# Mutating a minibinder against an archaeal nascent polypeptide-associated complex protein

Target, the nascent polypeptide-associated complex protein of a Thermoproteota archaeon: MFRRGINRETLRMLQRMGVSFENLEGVEEVVLKFKDKTIILKNPEVMVTKISGQKLYQIAASEEIEEKTEFVPNEEDIQLVMQQANATREEAINALKETEGDIASAIVLIKARKQ

Starting minibinder, 77 residues: SSNPVYIFVFSSKRMSRADIAVLRELKQRAPNALKEVERAPLSDEEREEAERNLKILIEAMKRLIRRAEREQAAAAQ

Here is the predicted structure of the unmutated complex.
């Protein structure tokens, strides 16, 4: 049997310490955004605890999804790498992804692979 | 099954000196509440949950106090 919320004895002890809490209903997801990724907590159970005028959110989730930000080369850079490295479109796209958009590094990478 | 994920999200509002004093008092009293849990007529599962929740609360209070102390130190410069 899965536990949900706080048991009554724990609640009583917290209330004696001057702490209040409630379950926050209807939360579909919690999103943590980083520069290079996003973490999504699906269908979380969220409890809000109030302490000395502050709010504490306790989040329990069964599903966590990590989505990395993928670099997408623009067409102009792809064409330049193709031309300068004498490469196919796919080779240029892959090299630009590997070098995070650095055209010079992408050209060098392709030329090194060709010998 | 799920593993609980605990995320502390605190208000951006700065705590007053009175709020900090209340928070320190609550933190000082927390060990007594934990001893009460150990002595209470609880099942092993109920006791473990109560202890876990109190320890989480204690950690949250410690973080709030540290944040408030950093904010006070920054304001003094």
């Amino acid at each position: 049997m899965f536990r949900r919320g706080i048991n009554r004895e724990t609640l009583r002890m917290l209330q004696r310490m001057g702490v209040s809490f409630e379950n926050l209903e209807g939360v579909e997801e919690v999103v943590l955004k980083f520069k290079d990724k996003t973490i999504i907590l699906k269908n979380p159970e969220v409890m809000v605890t109030k302490i000395s005028g502050q709010k504490l959110y306790q989040i329990a989730a069964s599903e966590e999804i990590e989505e990395k930000t993928e670099f997408v080369p623009n067409e102009e850079d792809i064409q330049l790498v193709m031309q300068q490295a004498n490469a196919t479109r796919e080779e240029a796209i892959n090299a630009l992804k590997e070098t995070e958009g650095d055209i010079a590094s992408a050209i060098v990478l392709i030329k090194a692979r060709k010998q | 099954s799920s593993n609980p994920v605990y995320i502390f999200v605190f208000s951006s509002k700065r705590m007053s000196r009175a709020d900090i004093a209340v928070l320190r008092e609550l933190k000082q009293r927390a060990p007594n509440a934990l001893k009460e849990v150990e002595r209470a007529p609880l099942s092993d599962e109920e006791r473990e949950e109560a202890e876990r929740n109190l320890k989480i609360l204690i950690e949250a209070m410690k973080r709030l106090i540290r944040r408030a102390e950093r904010e006070q130190a920054a304001a003094a410069q």

The target site spans an N-terminal loop (Phe2 to Asn7), a helical stretch (Glu9 to Met17) and several strands, including Gln54 to Ala60. All structures and binding outcomes here come from computation, not experiment. Each mutant is made from, and compared with, the best design so far, called the reference. The first reference is the starting design, which the modelling cannot place reliably on the target.

## Val22Glu + Leu23Phe

Predicted affinity increases greatly with Val22Glu + Leu23Phe, and this mutant becomes the reference. The binder now has a defined position. In its first helix, Glu22 forms a salt bridge with target Arg16 and touches Met17, while Phe23 lies against target Met17, Ile51 and Ser52. A complementary charge beside a larger hydrophobic group plausibly anchors the helix, though their contributions cannot be separated.

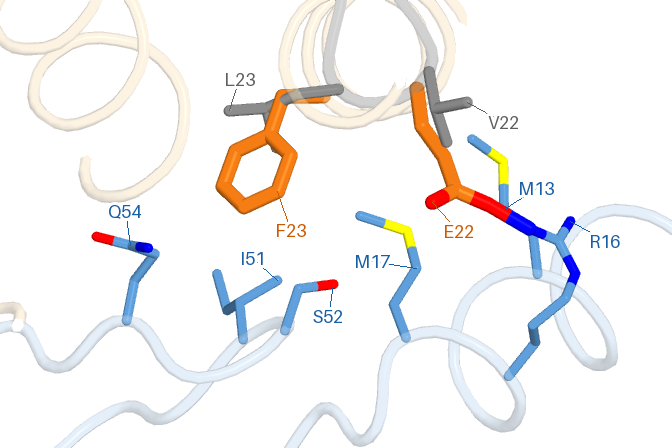
Val22Glu and Leu23Phe near target Arg16, Met17, Ile51 and Ser52, with old side chains gray, new ones orange and target residues blue. Dashes in these pictures mark polar contacts in a single prediction; the text follows the consensus of the predictions, so the two can differ.

## Ser11Glu + Asn53Ile

Ser11Glu + Asn53Ile produces a large predicted loss, and the complex is no longer reliably modelled. In the reference, binder strand residue Ser11 hydrogen-bonds to target Gln54, and Asn53, in the second helix, rests on target Phe2 and Phe21. Either a longer, charged side chain at 11 or a branched one at 53 could fit poorly.

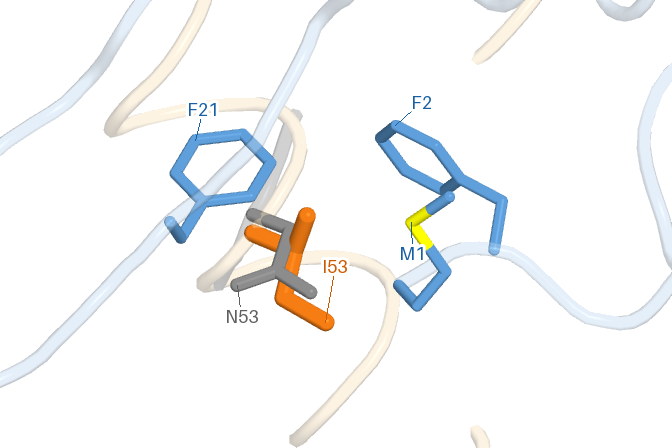
Asn53Ile beside target Phe2 and Phe21.

## Pro4Lys + Lys13Gln + Glu36Ile

With Pro4Lys + Lys13Gln + Glu36Ile, predicted affinity decreases sharply and the binder's placement becomes uncertain. Binder loop residues Pro4 and Lys13 only graze the target, whereas Glu36, in the first helix, hydrogen-bonds to target Asn7, including its backbone. An isoleucine side chain cannot make these bonds, so Glu36Ile is the likeliest cause.

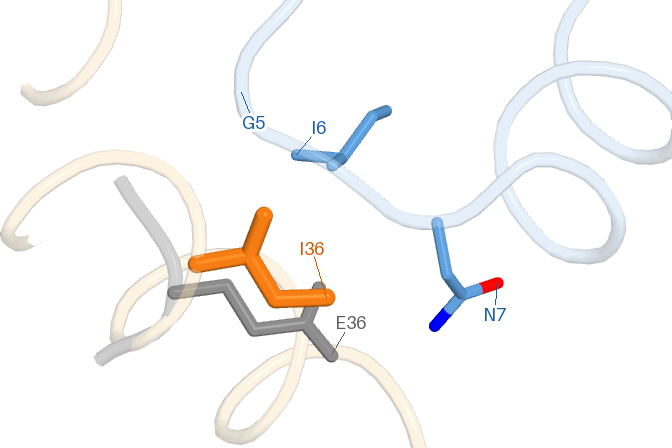
Glu36Ile near target Gly5, Ile6 and Asn7.

## Tyr6Gly + Leu26Lys

A large predicted loss follows Tyr6Gly + Leu26Lys, with no dependable model of the complex. Binder loop residue Tyr6 contacts target Leu32 and Leu41 and hydrogen-bonds to Glu64 and the Ile59 backbone. Glycine removes its ring and adds flexibility. Binder Leu26 sits against target Leu14 and Met17, a nonpolar patch likely to resist lysine's charge.

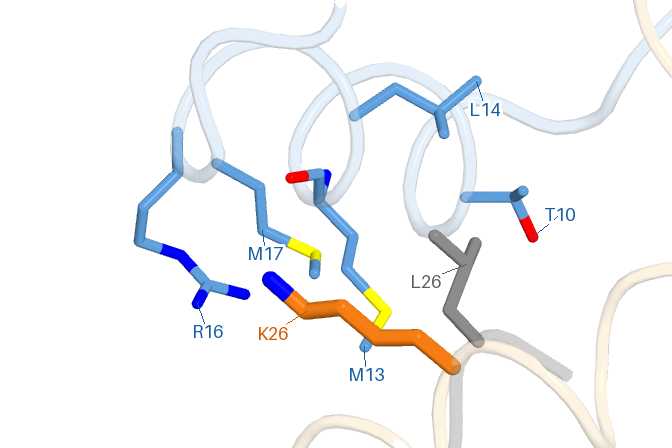
Leu26Lys near target Met13, Leu14 and Met17.

## Asn3Tyr + Phe10Trp

Predicted affinity decreases for Asn3Tyr + Phe10Trp. Binder position 3 remains peripheral. In the binder strand, Phe10 lies against target Lys55 and shares a backbone hydrogen bond with it, but Trp10 merely brushes Gln54. The backbone bond to target Ile59 also passes from binder Tyr6 to Val5, suggesting that the strand pairing shifts, perhaps to accommodate the larger ring.

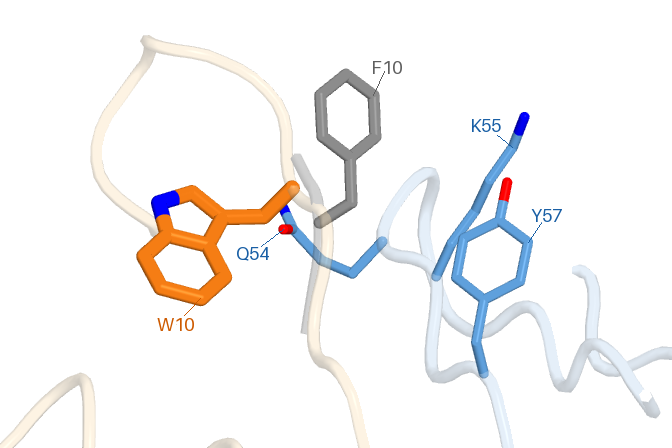
Phe10Trp beside target Gln54, Lys55 and Tyr57.

## Phe8Lys + Glu22Lys

Phe8Lys + Glu22Lys lowers predicted affinity steeply and leaves the binding mode unresolved. Binder strand residue Phe8 contacts target Leu32 and Ile59 and pairs with the Tyr57 backbone, so lysine puts a charge in a hydrophobic setting. At binder position 22, a positive charge replaces the salt-bridge partner of target Arg16. Both changes are plausibly harmful.

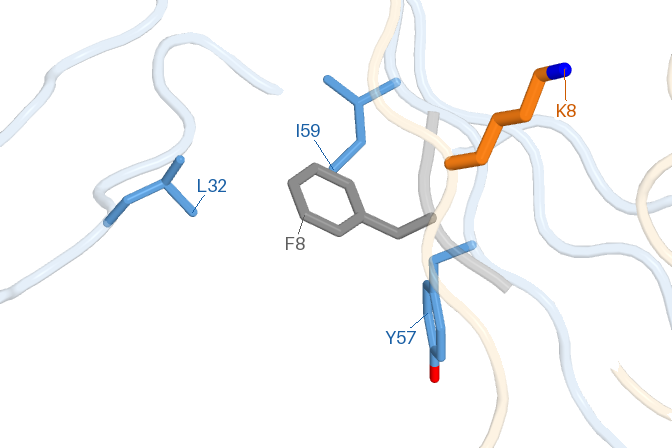
Phe8Lys near target Leu32, Tyr57 and Ile59.

## Phe8Trp + Pro41Ala

The result of Phe8Trp + Pro41Ala is a predicted loss. Binder Trp8 meets target Leu56 and Gln58, giving up the contacts of Phe8 with Leu32, Ile59 and the Tyr57 backbone. Binder Leu64 also leaves target Gln54, although Ile7 gains target Leu41. Loop position 41 of the binder only skims target Arg4 in either form, so the bulkier ring is the more likely cause.

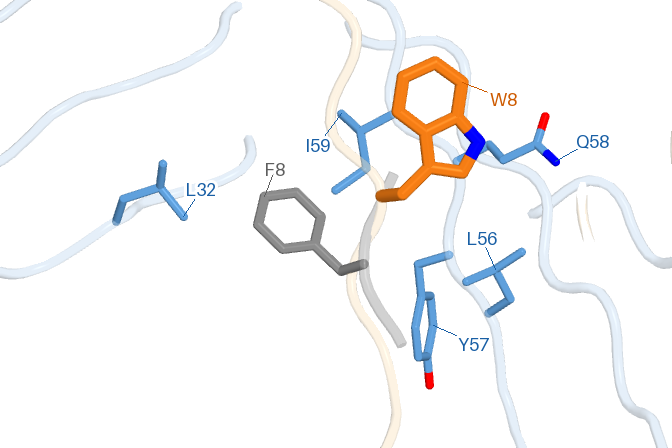
Phe8Trp among target Leu32, Leu56, Gln58 and Ile59.

## Val5Pro + Ser12Gly + Ile56Arg

Val5Pro + Ser12Gly + Ile56Arg yields a predicted gain, and all three mutations are carried forward. In the second binder helix, Arg56 keeps the contacts of isoleucine with target Phe21 and Met47 but drops Gln58. It adds hydrogen bonds to target Asn23 and the backbones of Glu22 and Val48. Arginine probably suits this spot because its aliphatic stem covers nonpolar surface while its tip reaches polar groups.

Binder Pro5 and Gly12 make only marginal contact but may reshape the loops flanking the strand. The backbone bond to target Ile59 moves from binder Tyr6 to Ile7, and binder Phe8 now faces target Leu56 and Gln58.

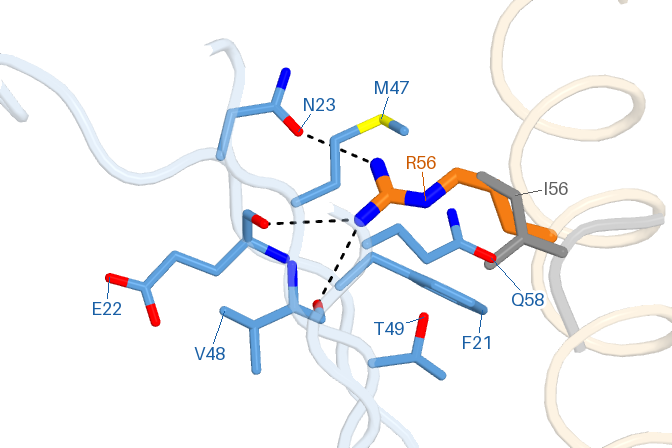
Ile56Arg near target Phe21, Glu22, Asn23, Met47 and Val48.

## Pro4Met + Glu22Leu + Glu46Met

Predicted affinity falls substantially with Pro4Met + Glu22Leu + Glu46Met. Binder Leu22 touches target Met13 and Met17 but cannot form the salt bridge with Arg16. Met46, in the second binder helix, likewise reduces a salt bridge with target Arg4 to simple contact, while binder position 4 stays marginal. Nonpolar contact apparently fails to compensate for the lost charge pairing.

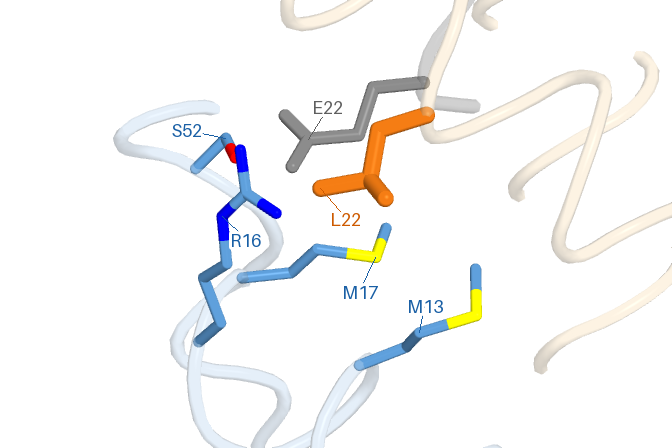
Glu22Leu beside target Met13, Arg16 and Met17.

## Phe8Lys + Ala33Thr

Phe8Lys + Ala33Thr brings a large predicted loss. Both positions keep their target neighbors: Leu56 and Gln58 for Lys8, and Ile6 for Thr33 in the first helix. Elsewhere, binder Tyr6, Phe23 and Ala50 lose contact with target Gln58, Gln54 and Phe2, respectively. Replacing the aromatic ring or crowding Ile6 may loosen the whole fit, but the local contacts do not show which.

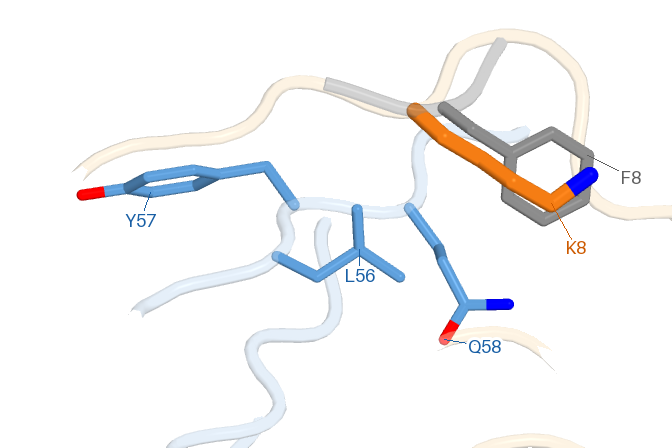
Phe8Lys beside target Leu56, Tyr57 and Gln58.

## Met15Arg + Val37Ile + Leu57Glu

For Met15Arg + Val37Ile + Leu57Glu, predicted affinity decreases greatly and no trustworthy complex emerges. Binder loop residue Met15 rests on target Gln54, and Val37, in the first helix, shares a backbone hydrogen bond with target Gly5. Leu57, in the second helix, sits among target Val19, Phe21 and Ile51. A carboxylate in that hydrophobic cluster is the most evident liability.

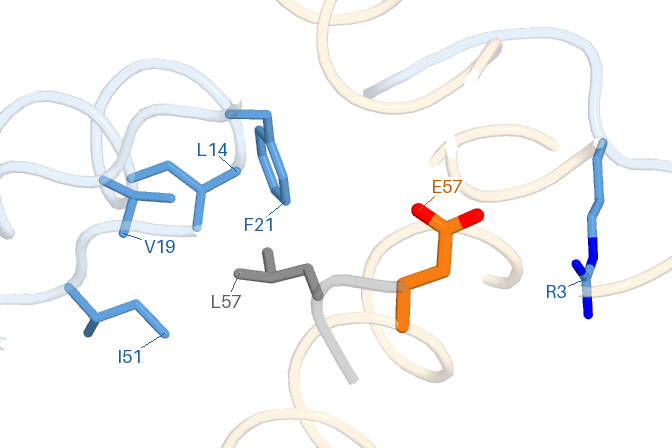
Leu57Glu among target Val19, Phe21 and Ile51.

## Tyr6Arg + Leu64Phe

Tyr6Arg + Leu64Phe gives a large predicted loss, with the binder's position left in doubt. In this reference, binder Tyr6 lies on target Gln58 and Ala60, and Leu64, in the second helix, meets target Gln54. Arginine may be a poor substitute for the tyrosine ring, or phenylalanine may be too bulky at 64.

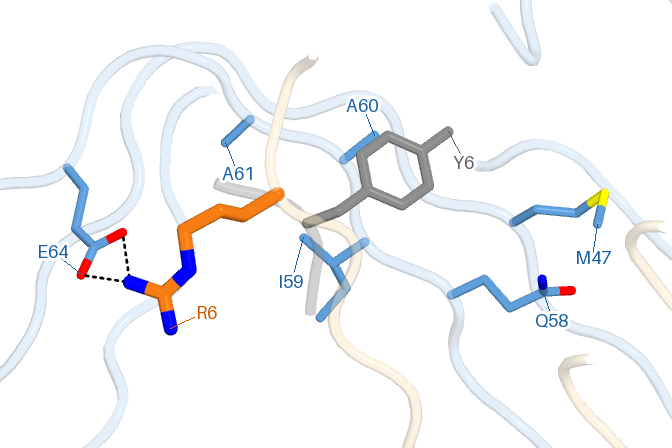
Tyr6Arg near target Met47, Gln58 and Ala60.

## Phe10Ala + Ser11Val

Predicted affinity increases with Phe10Ala + Ser11Val, which becomes the reference. Binder Val11 retains serine's backbone hydrogen bond to target Lys55 and adds contact with Tyr57, which binder Val9 gives up. Ala10 largely sheds the contact of Phe10 with target Leu56, so that ring is dispensable in this combination. Valine's hydrophobicity and preference for strands may explain the gain, although neither mutation is tested alone.

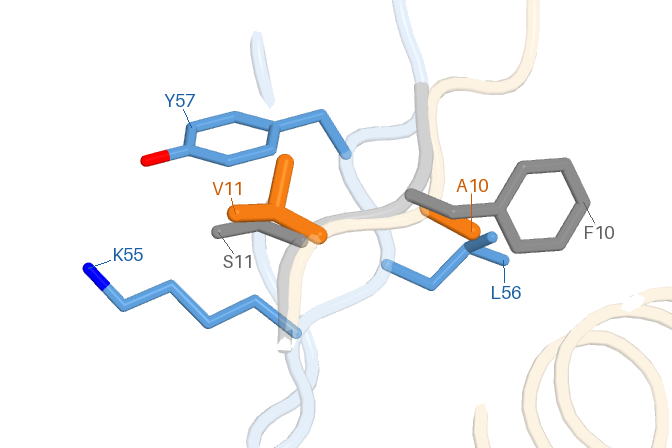
Phe10Ala and Ser11Val beside target Lys55, Leu56 and Tyr57.

## Val11Leu + Gly12Tyr + Glu22Tyr

A steep drop in predicted affinity accompanies Val11Leu + Gly12Tyr + Glu22Tyr, and the binder loses its defined placement. Leucine lengthens the binder side chain facing target Tyr57, and Tyr12 adds bulk where glycine passes target Gly53 and Gln54. Tyr22 removes the charge that pairs with target Arg16. Every mutant that replaces binder Glu22 shows a large predicted loss, though always alongside other mutations.

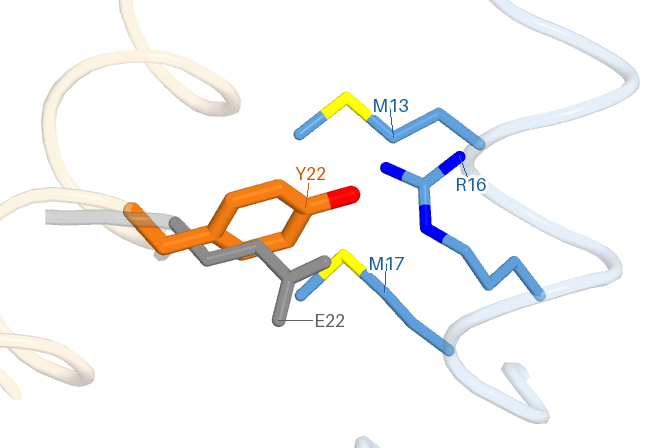
Glu22Tyr near target Met13, Arg16 and Met17.

## Glu46Asp + Arg63Lys

Glu46Asp + Arg63Lys leaves predicted affinity about the same, and the reference stands. In the second binder helix, Lys63 contacts target Leu56 as arginine does. The shorter Asp46 loses the salt bridge with target Arg4 and only grazes Arg3, while binder Val37 gains target Ile6. That bridge therefore seems expendable, pointing to Glu22Leu as the likelier cause of the predicted loss with Pro4Met + Glu22Leu + Glu46Met.

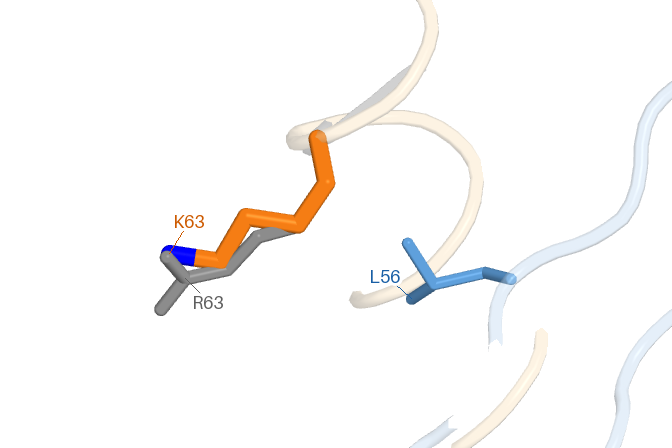
Arg63Lys beside target Leu56.

## Pro4Arg + Ala50Gly

There is no clear change in predicted affinity for Pro4Arg + Ala50Gly, and neither mutation is kept. Binder Pro4 has no persistent target contact, and its arginine replacement just reaches target Ala61. Gly50, in the second helix, gives up most of alanine's contact with target Phe2. Neither position appears to contribute much.

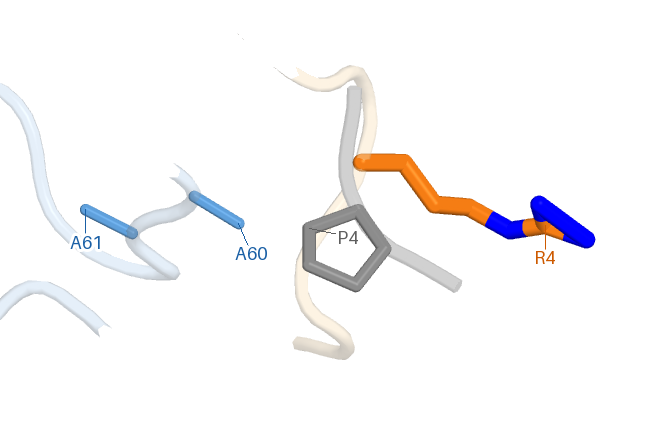
Pro4Arg near target Ala60 and Ala61.

## Pro4Trp + Ala50Tyr

With Pro4Trp + Ala50Tyr, predicted affinity is essentially unchanged, so the reference is retained. Binder Trp4 settles against target Ala61, while Tyr50 keeps the contact with target Phe2 and adds a hydrogen bond to the Arg3 backbone. These additions involve target loops, whose flexibility may limit their value.

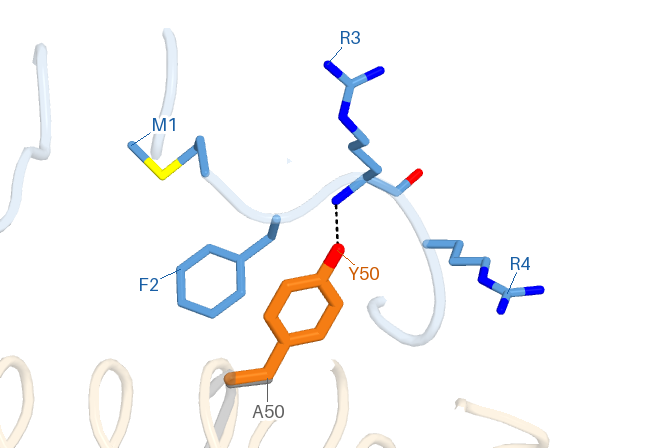
Ala50Tyr near target Phe2, Arg3 and Arg4.

## The best design and what the predictions favor

The best design carries Val5Pro, Phe10Ala, Ser11Val, Ser12Gly, Val22Glu, Leu23Phe and Ile56Arg. It has a confidently modelled interface and a large predicted gain over the start.

Final sequence: SSNPPYIFVAVGKRMSRADIAEFRELKQRAPNALKEVERAPLSDEEREEAERNLKRLIEAMKRLIRRAEREQAAAAQ

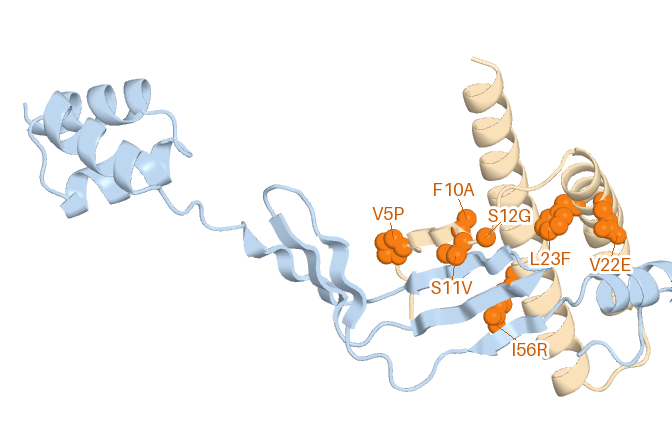
The final complex, with the target pale blue, the binder pale orange and side chains that differ from the start as orange spheres.

Because every mutant combines mutations, preferences at individual positions are inferences. The predictions favor a binder strand that pairs with the target's, with binder Ile7, Val9 and Val11 making backbone hydrogen bonds to target Ile59, Tyr57 and Lys55. The favored binder side chains here are tyrosine at 6, phenylalanine at 8, and alanine and valine together at 10 and 11.

In the first binder helix, they favor an acid at 22 opposite target Arg16, hydrophobic Phe23 and Leu26 around target Met17, and Glu36 to hydrogen-bond with target Asn7. In the second, they favor Leu57 against target Val19, Phe21 and Ile51, and a long hydrogen-bond donor, Arg56, that crosses target Phe21 and Met47 to reach Asn23.

Binder positions 4 and 50 tolerate varied side chains without predicted benefit, and the salt bridge from position 46 appears optional. The predictions disfavor removing the acid at binder position 22, replacing Tyr6, placing tryptophan at 8 or 10, and introducing charge at the hydrophobic positions 8, 26 and 57.